Q: An arginine on a helix of the target, a Rieske domain-containing protein from Microbacteriaceae, meets both chains of this antibody Fv.

The target sequence is: MVLPFPPDCPPDDAVSMEGTFYRLAVRGLAVDDSTTPACWLRPYETRKGDLYAKEHECAAHGLSLFGSKDDLDEARDINPRIAAKPVAAVTITTADGVLKHTPTDASASHHDWWTEPYDLIPEAIIIEAPREVA

The starting antibody is: VH: QITLKESGPTLVKPTQTLTLTCTFSGFSFSSSDVEISWIRQPPGKALEWLASINLYDNKAYNPSLKSRLTVTKDTSKNQVVLTMTNMDPVDTATYYCARFDDDAFAYWGQGTLVTVSS VL: DIQMTQSPSSLSTSVGDRVTITCRASQDIIYFFAWYQQKPGKAPKLLIYDATTLQSGVASRFSGSGSGTDFTFTISSLQPEDVATYFCQQTLRYPLTFGQGTKLEIK

How is that arginine held?

A: Target Arg47 forms a salt bridge with heavy Glu35 and lies against heavy Phe100 and light Tyr94. All structures and binding changes here are computed, not measured. Residues marked heavy or light are the antibody's, numbered sequentially along each chain.

Q: The first round is heavy F29R + light Q55E. Heavy Phe29 in CDR-H1 has no steady contact, while light Gln55 in CDR-L2 hydrogen-bonds to target Arg81. How would the interaction change?

A: It is predicted to strengthen, making this the incumbent, the design that later mutations build on. Light Glu55 forms a salt bridge with target Arg81, while heavy Arg29 only grazes the target. The charge pair is the likelier cause, though neither mutation is tried alone.

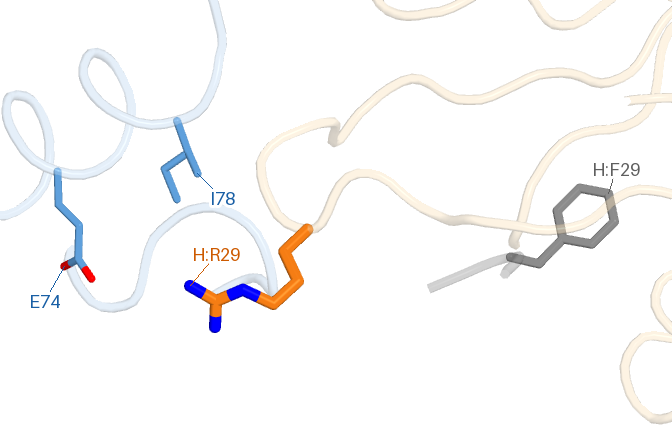
Heavy F29R is shown near target Glu74 and Ile78, with the old side chain overlaid in gray, the new one orange and target residues blue. Here and below, any dashes link polar atoms that lie close in one sampled model; the description keeps to bonds found in a majority of the models.

Q: Heavy Asp102 in CDR-H3 just brushes target Arg47 and Asn79. Is heavy D102E a poorer binder than the incumbent?

A: No, it is predicted to be about equivalent, so the incumbent stays. The longer side chain reaches target Ile82 and Lys85, but light Asp50 loses its salt bridge to that lysine, so one bridge may simply replace another.

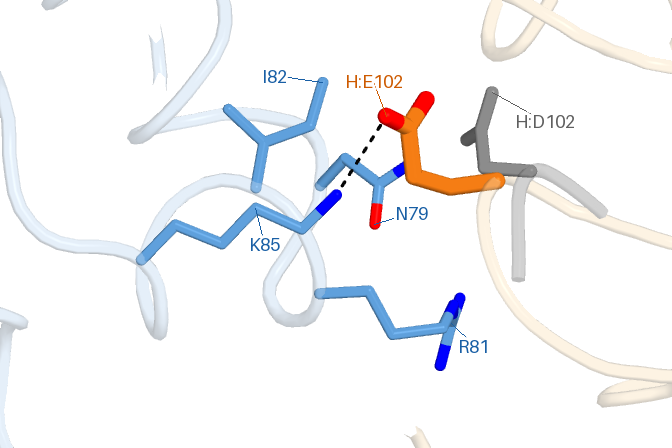
Heavy D102E is shown with target Asn79, Arg81, Ile82 and Lys85.

Q: Does heavy D102L, at that same loosely engaged aspartate, improve complementarity?

A: No, modelled binding is essentially unchanged, and aspartate stays. Leucine rests against target Arg81 and Ile82, while light Tyr31 loses contact with target Ala38, perhaps cancelling the gain.

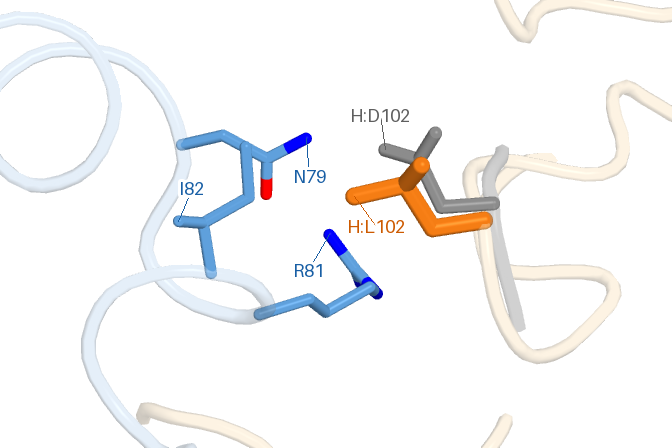
Heavy D102L is shown with target Asn79, Arg81 and Ile82.

Q: Heavy Arg29 skims the target, and light Leu92 in CDR-L3 sits against target Thr46, with a backbone hydrogen bond to target Arg47. True or false: heavy R29K + light L92D would favor binding.

A: False; predicted binding is far worse, and the pair is dropped. Heavy Lys29 grazes target Ile78. Light Asp92 keeps the backbone bond but loses the threonine contact, and the bridge from light Asp50 to target Lys85 goes. Trading nonpolar packing for a charge may be costly, though the lysine could contribute.

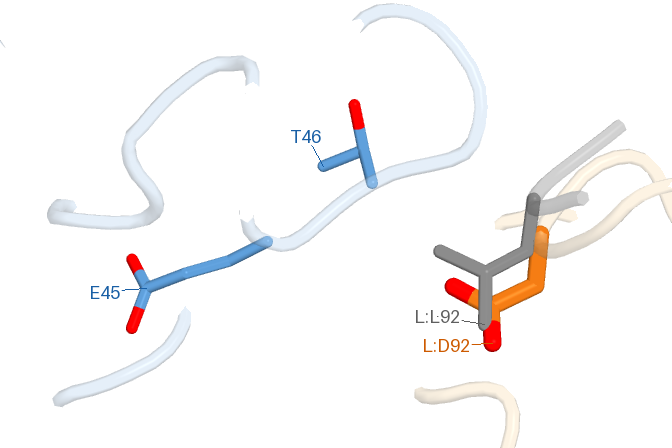
Light L92D is shown with target Glu45 and Thr46.

Q: Light E55Y + L92F replaces the glutamate paired with target Arg81 and the leucine against target Thr46. Does it make the antibody less effective?

A: Yes, it is expected to bind less well, so the incumbent holds. Light Phe92 preserves the leucine's contacts, but light Tyr55 hardly reaches target Arg81, and light Asp50 again parts from target Lys85. The missing salt bridges are a plausible cause.

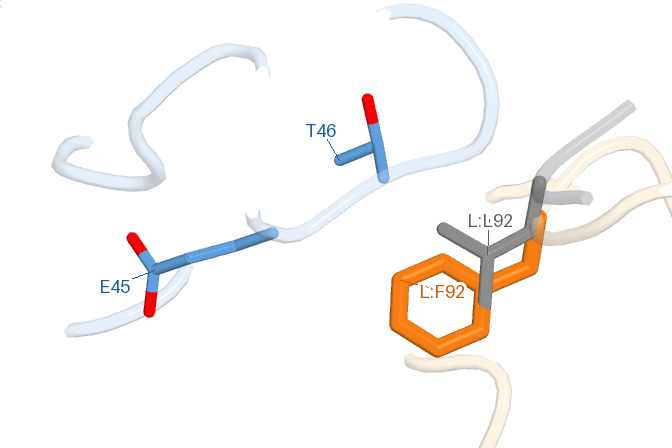
Light L92F is shown with target Glu45 and Thr46.

Q: In CDR-H1, heavy Ser32 brushes target Ala106, and heavy Glu35 touches target Leu51 besides pairing with target Arg47. Does heavy S32G + E35K reduce affinity?

A: Yes, predicted affinity falls sharply, and neither mutation is kept. The antibody adopts a different pose, with heavy Lys35 near the like-charged target Arg27 and heavy Gly32 grazing another patch. Reversing the charge that holds target Arg47 probably upsets the original arrangement.

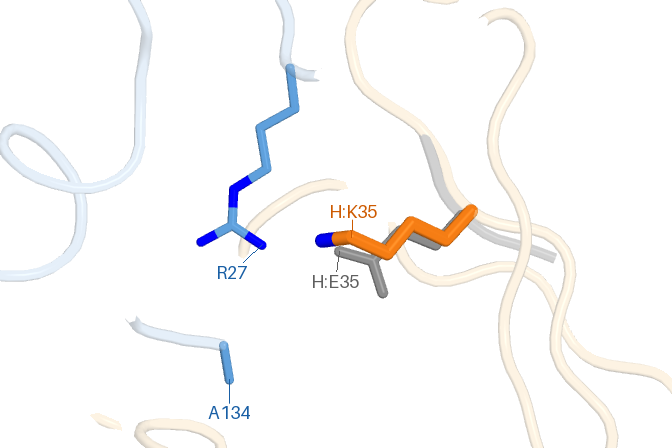
Heavy E35K is shown near target Arg27 and Ala134, with the old antibody laid onto the new pose.

Q: In CDR-H3, heavy Phe100 lies against target Arg47, and heavy Asp102 makes only glancing contact. How would heavy F100M + D102E change the interaction?

A: It is predicted to strengthen it, giving a new incumbent. Heavy Met100 keeps the contact with target Arg47, and heavy Asp103 switches its salt bridge from target Lys85 to that arginine. Heavy Glu102 takes over the lysine, while heavy Asp101 and Tyr107 gain hydrogen bonds to target Asn79 and Arg81, respectively. Since heavy D102E alone is neutral, the methionine seems to matter, alone or with the glutamate, perhaps because its flexibility lets the loop settle.

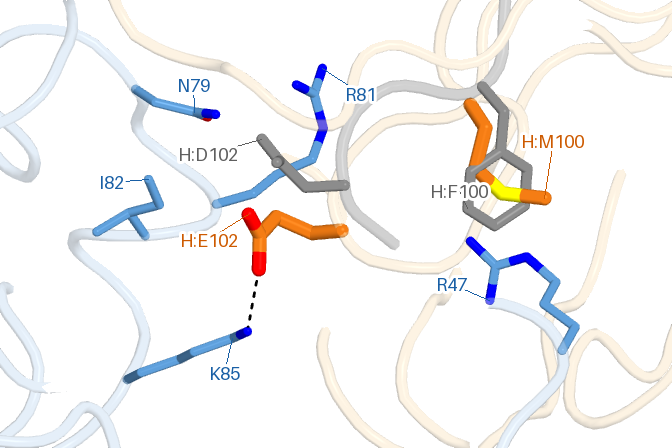
Heavy F100M + D102E is shown with target Arg47, Asn79, Arg81, Ile82 and Lys85.

Q: Heavy Glu102 now touches target Arg81, Ile82 and Lys85, and light Tyr94 in CDR-L3 meets target Arg47, Asp50 and Leu51. Is heavy E102Y + light Y94E a poorer binder?

A: Yes, a far poorer one in the prediction, and it is set aside. Heavy Tyr102 still touches target Ile82 but cannot form a salt bridge. Light Glu94 loses target Leu51 and puts a negative charge beside target Asp50. Repulsion there may add to the lost contacts.

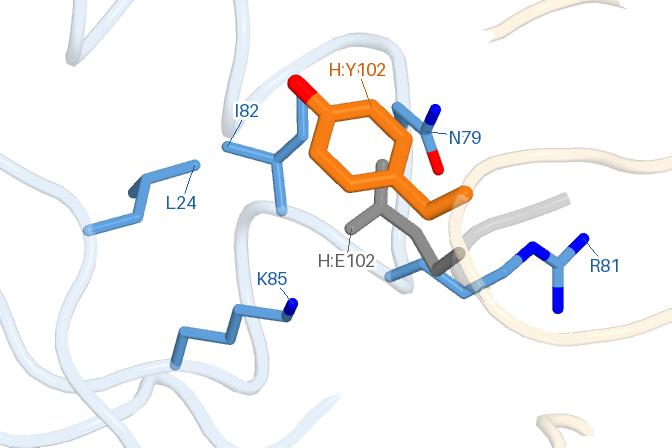
Heavy E102Y is shown with target Leu24, Asn79, Arg81, Ile82 and Lys85.

Q: In the incumbent, heavy Arg29 rests on target Ile78, and heavy Asp103 pairs with target Arg47. Does heavy R29K + D103W improve complementarity?

A: No, modelled binding worsens, so both stay as they are. Heavy Lys29 has no steady contact, and heavy Trp103 lies across target Thr46, Arg47 and Lys48. That extra packing apparently cannot repay the lost salt bridge and other contacts.

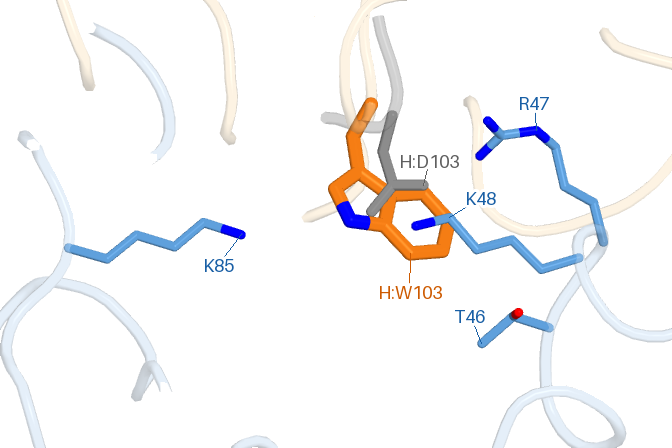
Heavy D103W is shown with target Thr46, Arg47, Lys48 and Lys85.

Q: Heavy Asp101 in CDR-H3 hydrogen-bonds to target Asn79 and forms a salt bridge with target Arg81. True or false: heavy D101W would favor binding.

A: False; it is predicted to disfavor binding and is discarded. Tryptophan covers both residues and makes a backbone hydrogen bond to the arginine, but the salt bridge goes, as does the hydrogen bond from heavy Tyr107. This spot seems to prefer charge pairing to bulk.

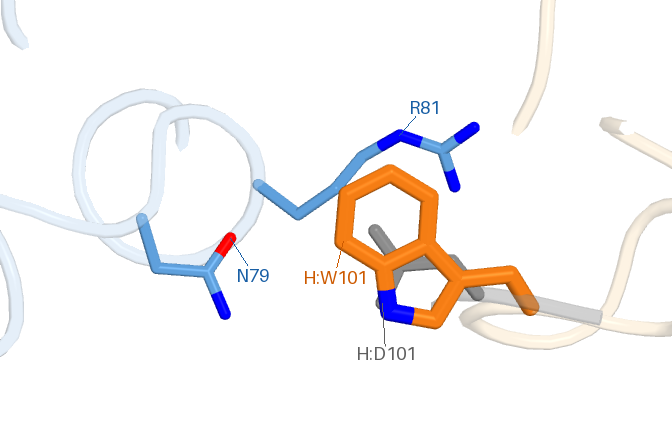
Heavy D101W is shown with target Asn79 and Arg81.

Q: Heavy Glu35 pairs with target Arg47. Heavy Asn58 in CDR-H2 touches target Leu51 and Tyr52, hydrogen-bonding to the leucine's backbone. Does heavy E35R + N58Q make the antibody less effective?

A: Yes, computed binding is much weaker, and the incumbent stands. Heavy Arg35 faces target Arg47, the pose shifts, and heavy Met100 and Asp101 lose contacts. Heavy Gln58 touches the leucine without the hydrogen bond. Repulsion is the likely problem, echoing heavy E35K, though neither reversal is tried alone.

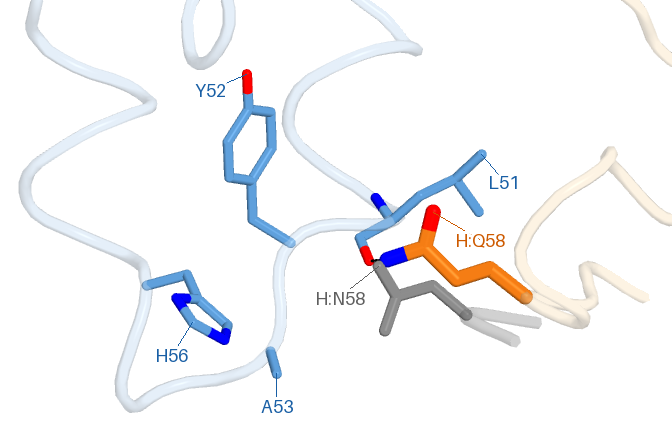
Heavy N58Q is shown with target Leu51, Tyr52, Ala53 and His56.

Q: Does heavy N58H, replacing only that hydrogen-bonding asparagine, reduce affinity?

A: No, predicted affinity seems steady, and asparagine stays. Histidine gives up target Tyr52 but keeps both the packing and the backbone bond with target Leu51, which may be enough.

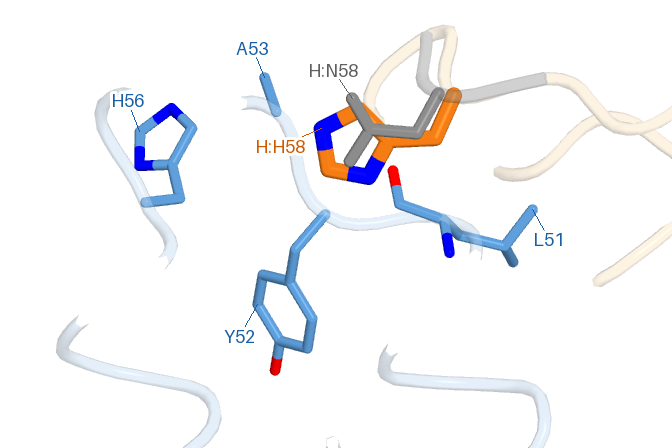
Heavy N58H is shown with target Leu51, Tyr52, Ala53 and His56.

Q: Light Tyr94 lies against target Arg47, Asp50 and Leu51. How would light Y94F change the interaction?

A: It is predicted to strengthen it, and this becomes the incumbent. Phenylalanine touches the same residues, so the contacts do not explain the gain. Possibly it avoids the cost of burying a hydroxyl group.

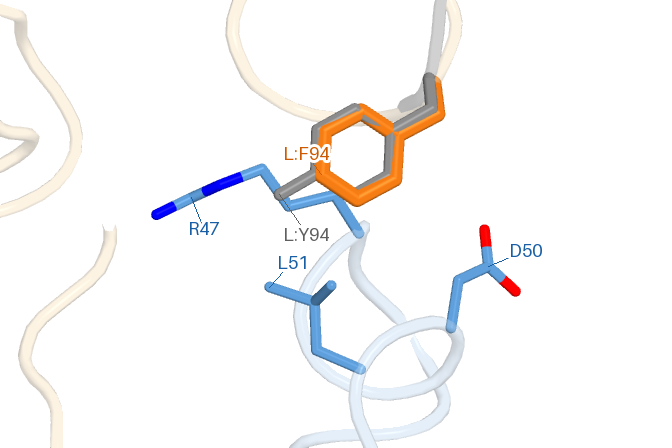
Light Y94F is shown with target Arg47, Asp50 and Leu51.

Q: Heavy Ala106 in CDR-H3 and light Tyr49 in the framework both press against target Arg81. Is heavy A106S + light Y49V a poorer binder?

A: Yes, it is modelled as poorer and is not kept. Heavy Ser106 hydrogen-bonds to the arginine and light Val49 still touches it, but heavy Tyr107 loses its bond there. Valine may support the arginine's flat end less well than an aromatic ring, though either mutation could be responsible.

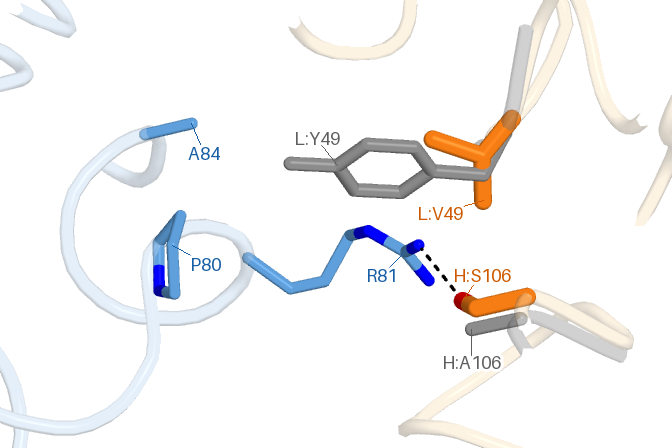
Heavy A106S + light Y49V is shown with target Pro80, Arg81 and Ala84.

Q: Heavy Glu35 bridges to target Arg47, and heavy Tyr107 in CDR-H3 both rests on and hydrogen-bonds to target Arg81. Does heavy E35T + Y107E improve complementarity?

A: No, predicted binding worsens, leaving the incumbent in place. Heavy Thr35 loses the bridge and merely grazes target Leu51. Heavy Glu107 gains a bridge to target Arg81, but the like-charged heavy Arg99 now sits near that arginine too. The new pairing apparently cannot cover these costs.

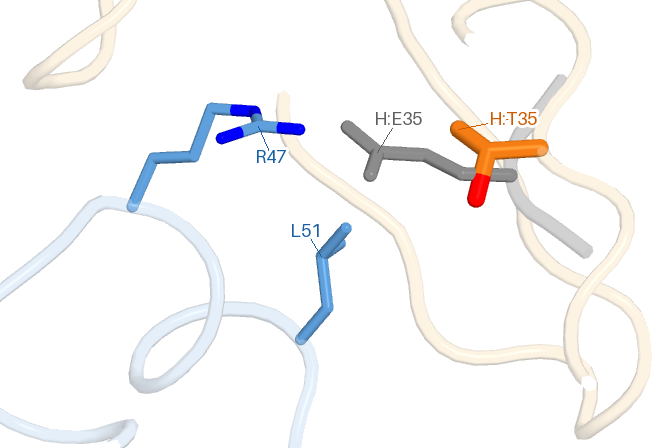
Heavy E35T is shown with target Arg47 and Leu51.

Q: Heavy Asp101 holds target Asn79 and Arg81, and light Leu92 sits against target Thr46. True or false: heavy D101R + light L92D would favor binding.

A: False; expected binding is far worse, and the pair is dropped. Heavy Arg101 still hydrogen-bonds to target Asn79 but brings positive charge beside target Arg81, and light Asp92 again loses the threonine. Repulsion and lost packing probably both contribute.

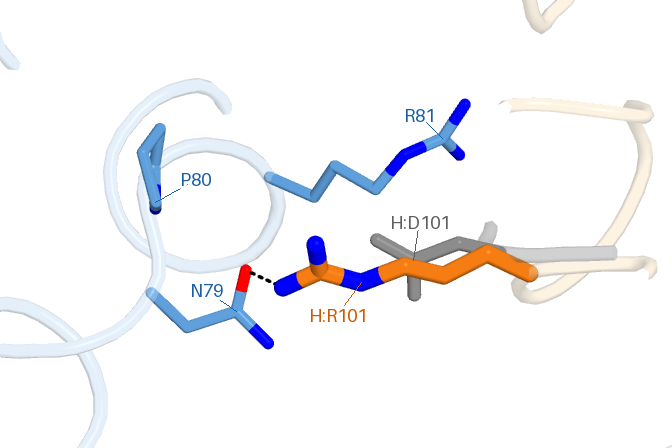
Heavy D101R is shown with target Asn79, Pro80 and Arg81.

Q: Which design comes out best across the rounds?

A: The one carrying heavy F29R + F100M + D102E and light Q55E + Y94F. It is predicted to bind far better than the start, with a confidently modelled interface.

Its sequence is: VH: QITLKESGPTLVKPTQTLTLTCTFSGFSRSSSDVEISWIRQPPGKALEWLASINLYDNKAYNPSLKSRLTVTKDTSKNQVVLTMTNMDPVDTATYYCARMDEDAFAYWGQGTLVTVSS VL: DIQMTQSPSSLSTSVGDRVTITCRASQDIIYFFAWYQQKPGKAPKLLIYDATTLESGVASRFSGSGSGTDFTFTISSLQPEDVATYFCQQTLRFPLTFGQGTKLEIK

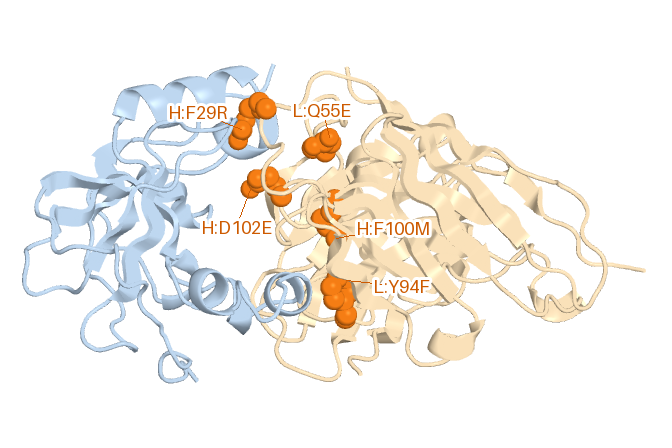
The whole complex is shown with the target pale blue, the antibody pale orange and the side chains that differ from the start as orange spheres.

Q: What does this target want from a binder?

A: The predictions favor acidic partners and close packing around two arginines. Target Arg47 takes heavy Glu35 and Asp103, with flexible heavy Met100 and nonpolar light Phe94 alongside, while light Leu92 covers neighboring target Thr46. Target Arg81 takes heavy Asp101 and light Glu55, flanked by heavy Tyr107 and light Tyr49. Heavy position 102 is more tolerant, and heavy 58 accepts asparagine or histidine, both bonding to the target's backbone.

The predictions disfavor positive charge at heavy 35 or 101, acids at light 92 or 94, and giving up an arginine's salt bridge for aromatic bulk. Most of those warnings come from paired mutations, so each position's share remains an inference.